# A nanobody against a MarR family transcriptional regulator from Rhodospirillales

Target sequence: MFGVEDEATEAAVRAYVKLMRASHAVLARTQARLAAAGLTHVQLGVLEALLHLGPLTQRDLTRKLLTSPGNLTDVIDKLARRGLVERVQCPEDRRSVRVVLTADGRRFIEELFPRHAGDIAAAMGGLDGKDLAALDALLRRLGLAAAGD

Starting nanobody, numbered sequentially along the chain: QVQLQESGGGLVQAGGSLRLSCAASGRTSSLYVMGWFRQAPGKEREFVATISLISGYTYYTDSVKGRFTISRDNAKNTVYLQMNSLKPDDTAVYYCAAIDPLGYLLKSQGSYDYWGQGTQVTVSS

All structures, and all verdicts on whether a change strengthens or weakens binding, are computed rather than measured.

## D113M

If D113M is engineered into the binder's CDR3, the target is predicted to find it a tighter partner. The starting nanobody cannot be placed reliably on the target, whereas this candidate settles with M113 against target L144. An uncharged, flexible side chain plausibly suits that leucine better than a carboxylate does. The candidate becomes the working design.

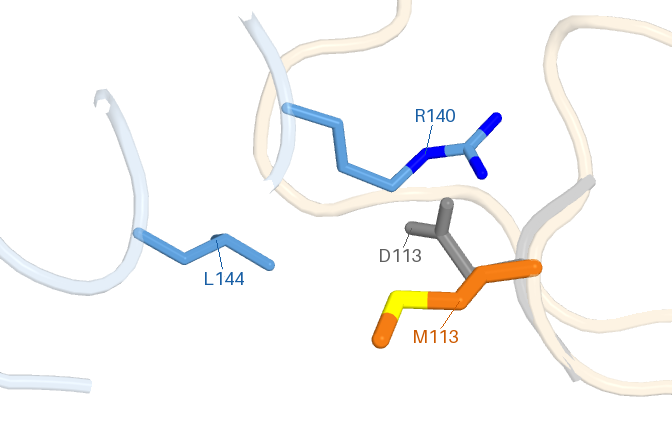
D113M beside target R140 and L144, with the old side chain gray, the new one orange and target residues blue. Only one of the repeated predictions is pictured each time, with dashes for its possible hydrogen bonds; the description keeps to bonds found in a majority of the models.

## I99E and M113D

Carrying I99E and M113D, the binder underperforms the working design in predicted binding. I99 has no consistent partner, and E99 only grazes target K64. Restoring D113 trades packing on target L144 for packing and a salt bridge with target R140, while binder Y104 gains a backbone hydrogen bond to target H52. The new polar contacts apparently fail to compensate, and neither replacement is kept.

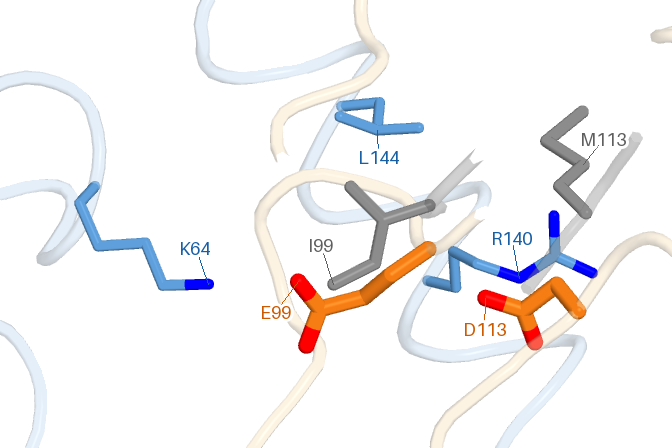
I99E and M113D with target K64, R140 and L144.

## D100E

The verdict on D100E is that modelled binding deteriorates sharply. In CDR3, D100 lies against target R140 and forms a salt bridge with it; with glutamate, no reliable complex emerges. Since the charge is preserved, the site seems sensitive to the reach of one extra methylene. D100 stays.

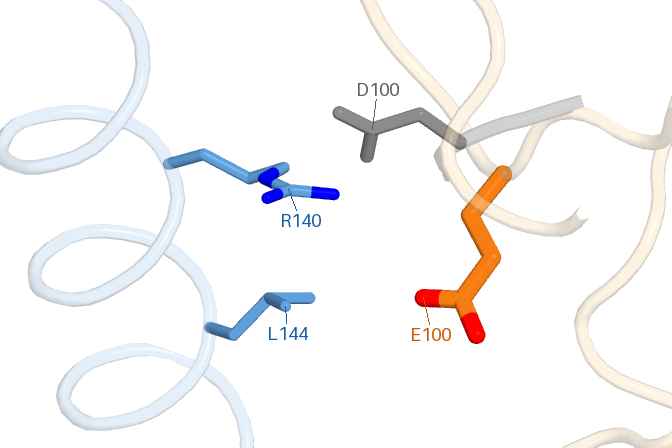
D100E with target R140 and L144.

## P101L

With P101L in CDR3, the target is expected to find the binder a looser partner. P101 rests on target L144, and its backbone hydrogen bonds to target K64. L101 holds no lasting contact, and the binder shifts, gaining some packing elsewhere but losing the bond from its G103 backbone to target K64. Proline's ring probably shapes the loop, and it is retained.

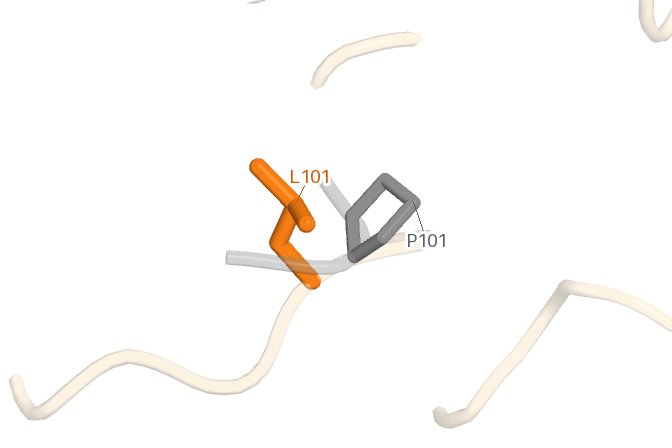
P101L, with the old binder laid onto the new pose.

## I99E and L105D

The candidate bearing I99E and L105D falls short of the working design in predicted binding. Of these CDR3 residues, I99 makes no stable contact, while L105 packs against target F113. The variant has no dependable pose. An acid is a poor match for a phenyl ring, but the two effects cannot be separated here, and both replacements are dropped.

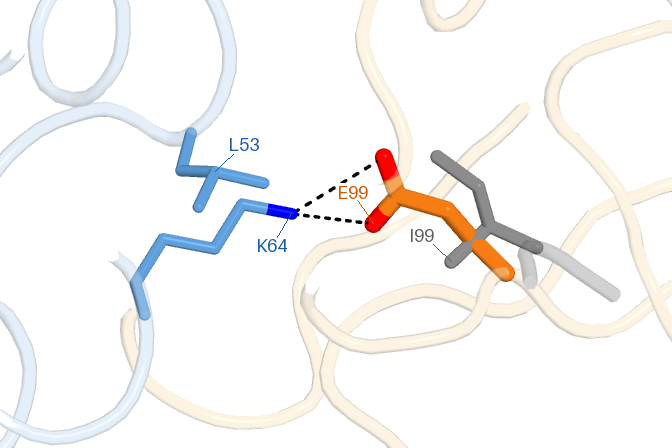
I99E with target L53 and K64.

## Y57D and Y59F

For Y57D with Y59F in CDR2, the result is a steep fall in computed binding. Y57 covers target L53 and G54 and hydrogen bonds to target R106. Y59 leans on target H52 and bonds to the backbone of target L51. The candidate cannot be positioned with confidence, perhaps for want of the first ring, the second hydroxyl or both. The working design stands.

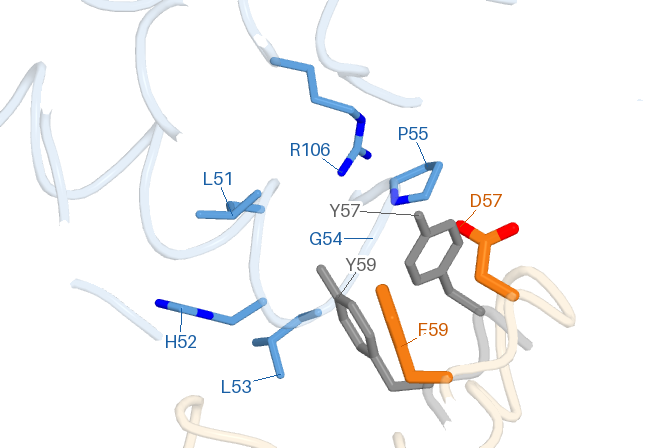
Y57D and Y59F with target L51, H52, L53, G54, P55 and R106.

## Y59Q and L102F

Introducing Y59Q and L102F is predicted to give the target a tighter partner. Q59 hydrogen bonds to the backbone of target H52, in place of tyrosine's packing there and its bond to target L51. In CDR3, F102 meets target G143 and L144 just as leucine does, and its broad ring may better cover the surface that glycine leaves open. Binder Y57 gains packing on target H52, while binder P101 loses its bond to target K64. Neither replacement can be credited alone, and both enter the working design.

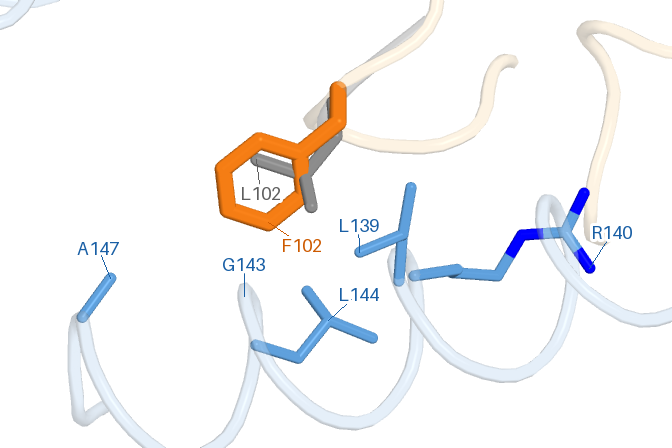
L102F with target L139, R140, G143, L144 and A147.

## M113D

With M113D alone, the binder trails the working design in modelled affinity. D113 gives up target L144 to pack and pair with target R140. Some contacts appear elsewhere, but binder Y57, D100 and P101 all lose packing. Nonpolar contact seems worth more here than another salt bridge to an arginine already paired with binder D100. M113 stays.

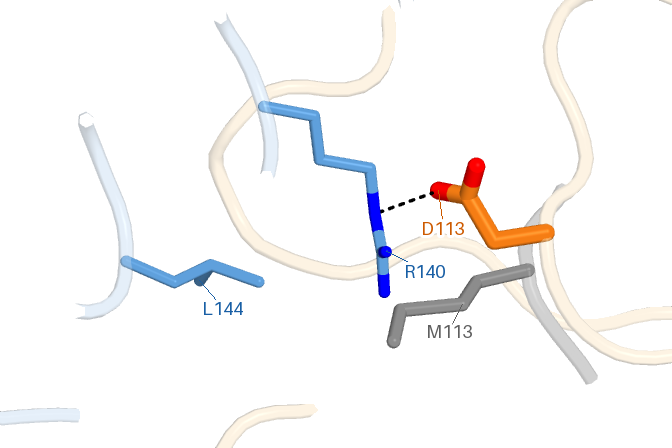
M113D with target R140 and L144.

## L105D

The finding for L105D is that predicted binding weakens greatly. L105 packs against target F113, whereas D105 merely brushes target H52, and binder I54 also loses touch with target L56. New packing by binder Y57 and L106 does not rescue the candidate. This single replacement points to the leucine as an important hydrophobic anchor, and L105 is kept.

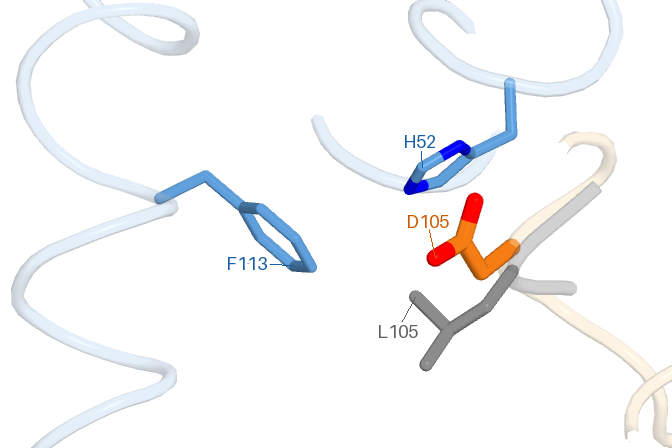
L105D with target H52 and F113.

## I54F and G103P

If I54F and G103P are built in, the target is expected to find a much looser partner. I54 in CDR2 sits against target L56 and D60, and the G103 backbone in CDR3 bonds to target K64. No trustworthy pose remains. Phenylalanine may crowd its site, or proline may forbid a backbone shape that glycine allows. Neither is adopted.

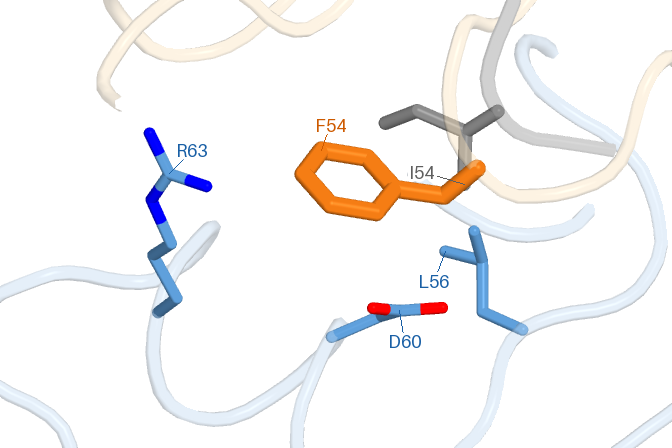
I54F with target L56, D60 and R63.

## S55Y and Y57V

A binder carrying S55Y and Y57V in CDR2 underperforms the working design in computed binding. S55 bonds to the backbone of target L53 and touches target P55; Y55 instead lies against target R98. V57 only skims target P55, surrendering tyrosine's packing on target H52, L53 and G54 and its bond to target R106. The original pair appears to fit this loop better and is retained.

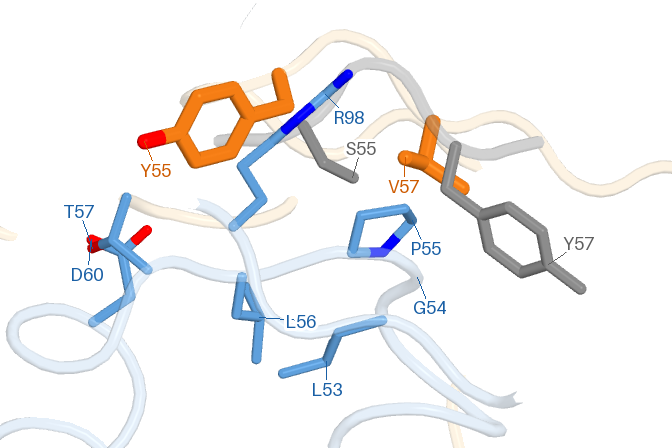
S55Y and Y57V with target residues including L53, G54, P55 and R98.

## G103E

The takeaway for G103E is that modelled binding declines. E103 preserves glycine's backbone bond to target K64 and adds a salt bridge to target R140, but also approaches the negatively charged target D136. Nearby contacts rearrange, with gains and losses. Repulsion, or the cost of any side chain at this point in the loop, may outweigh the new bridge. G103 stays.

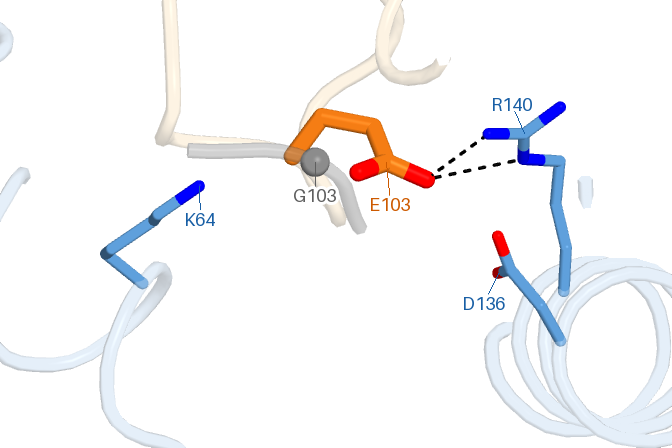
G103E with target K64, D136 and R140.

## D100R and G103L

Given D100R and G103L, the nanobody is predicted to be a far looser partner. D100 pairs with target R140 and G103 bonds to target K64, but the candidate finds no convincing placement. Arginine would face a like charge, and leucine would add bulk where there is none. Either could be responsible, and both are discarded.

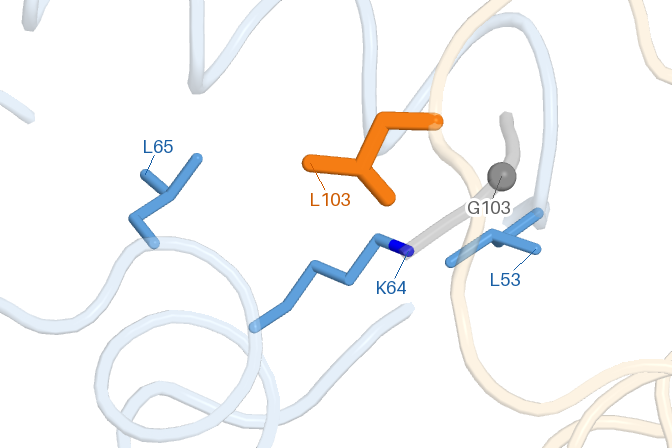
G103L with target L53, K64 and L65, the variant laid onto the earlier design's pose.

## F102L and M113D

Bearing F102L and M113D, the binder lags behind the working design in predicted affinity. F102 lies on target G143 and L144, while L102 here scarcely reaches target K64. D113 again exchanges target L144 for a salt bridge to target R140. Both positions thus leave the same leucine, a likely source of the loss. The working design is unchanged.

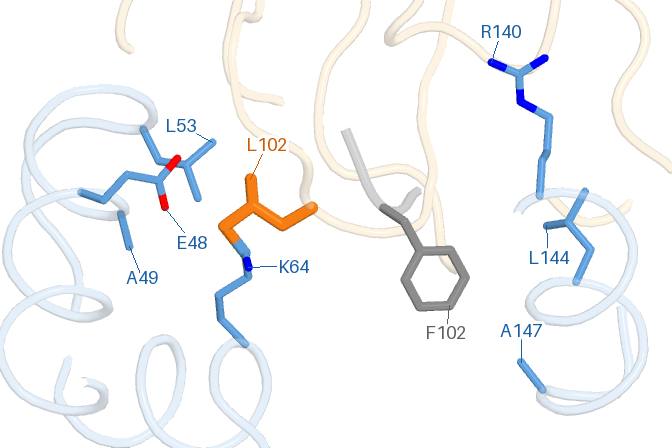
F102L with target residues including K64, R140, L144 and A147.

## Y32G and Q59R

For Y32G with Q59R, the verdict is that computed binding deteriorates severely. Y32 in CDR1 packs against target L53 and K64, and Q59 bonds to the backbone of target H52. The candidate's pose is too uncertain to interpret. Glycine removes a whole ring, and arginine may bring unwelcome charge near target R106. Neither is carried forward.

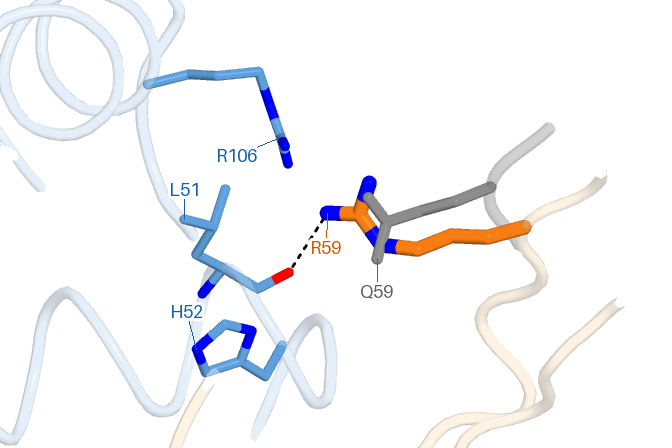
Q59R with target L51, H52 and R106.

## I54P and Y104L

With I54P in CDR2 and Y104L in CDR3, the target is predicted to find a tighter partner. P54 keeps isoleucine's contact with target L56 but not with target D60. L104 packs on target H52, whereas Y104 meets target E48 and F113. Binder Y57 loses its bond to target R106. These contacts do not explain the gain, although proline might steady CDR2. The pair joins the working design.

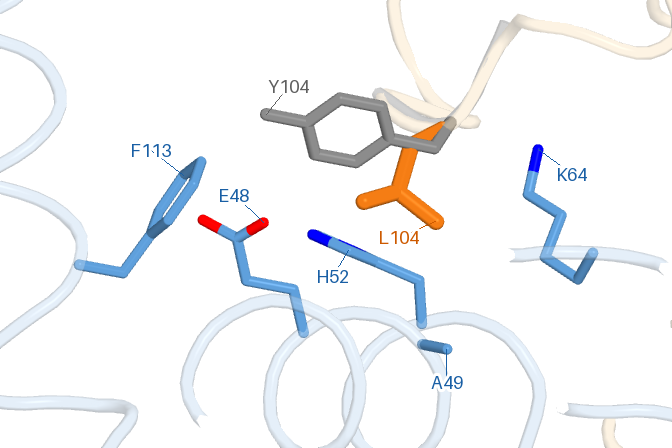
Y104L with target E48, A49, H52, K64 and F113.

## L105D and M113D

The candidate carrying L105D and M113D falls far below the working design in modelled binding. D105 loses target F113 and finds no stable substitute. D113 keeps methionine's contact with target R140 and adds a salt bridge, but leaves target L144 and nears the like charge of target D136. Each replacement is also unfavorable alone, and neither is kept.

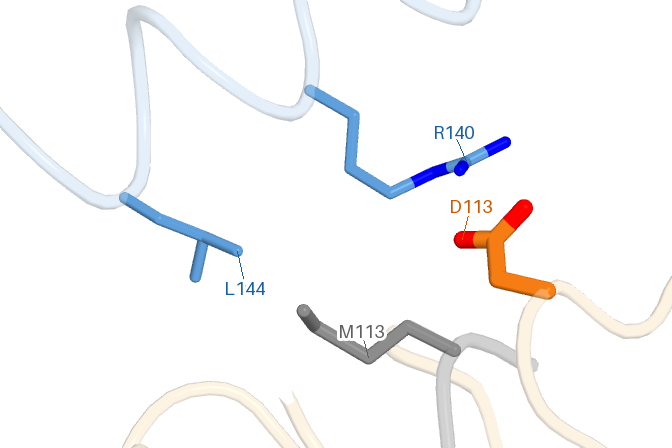
M113D with target R140 and L144.

## What the target wants from a binder

The best design combines I54P, Y59Q, L102F, Y104L and D113M. It is predicted to bind far better than the starting nanobody, with moderate confidence in its interface.

Final sequence: QVQLQESGGGLVQAGGSLRLSCAASGRTSSLYVMGWFRQAPGKEREFVATISLPSGYTQYTDSVKGRFTISRDNAKNTVYLQMNSLKPDDTAVYYCAAIDPFGLLLKSQGSYMYWGQGTQVTVSS

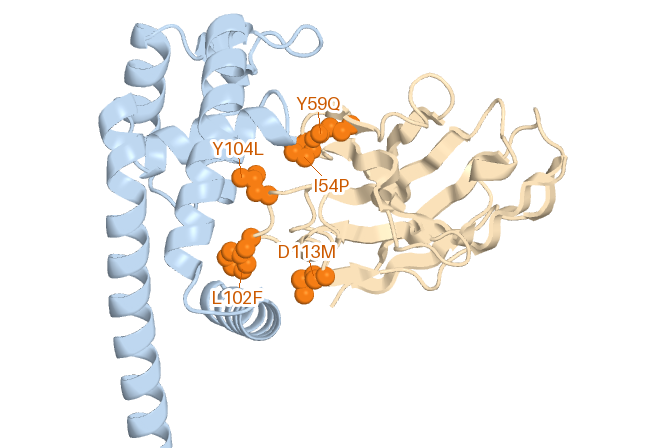
The final complex, with the target pale blue, the binder pale orange and side chains that differ from the start as orange spheres.

The predictions favor a largely nonpolar CDR3, with L105 on target F113, and P101, F102 and M113 gathered around target L144. They also favor a short acid, D100, paired with target R140, and glycine at binder position 103, whose backbone bonds to target K64.

Around target H52 to L56, the favored binder offers aromatic rings at Y32 and Y57, and neutral polar side chains at S52, S55 and Q59 that bond to the target's backbone. Binder P54 and L104 add nonpolar contact, though they are supported only as a pair, as are Q59 and F102.

The predictions disfavor acids at binder positions 103, 105 and 113, even where a salt bridge results. They likewise argue against lengthening D100 or exchanging P101 for leucine and, on the weaker evidence of paired replacements, against stripping the rings from Y32 and Y57.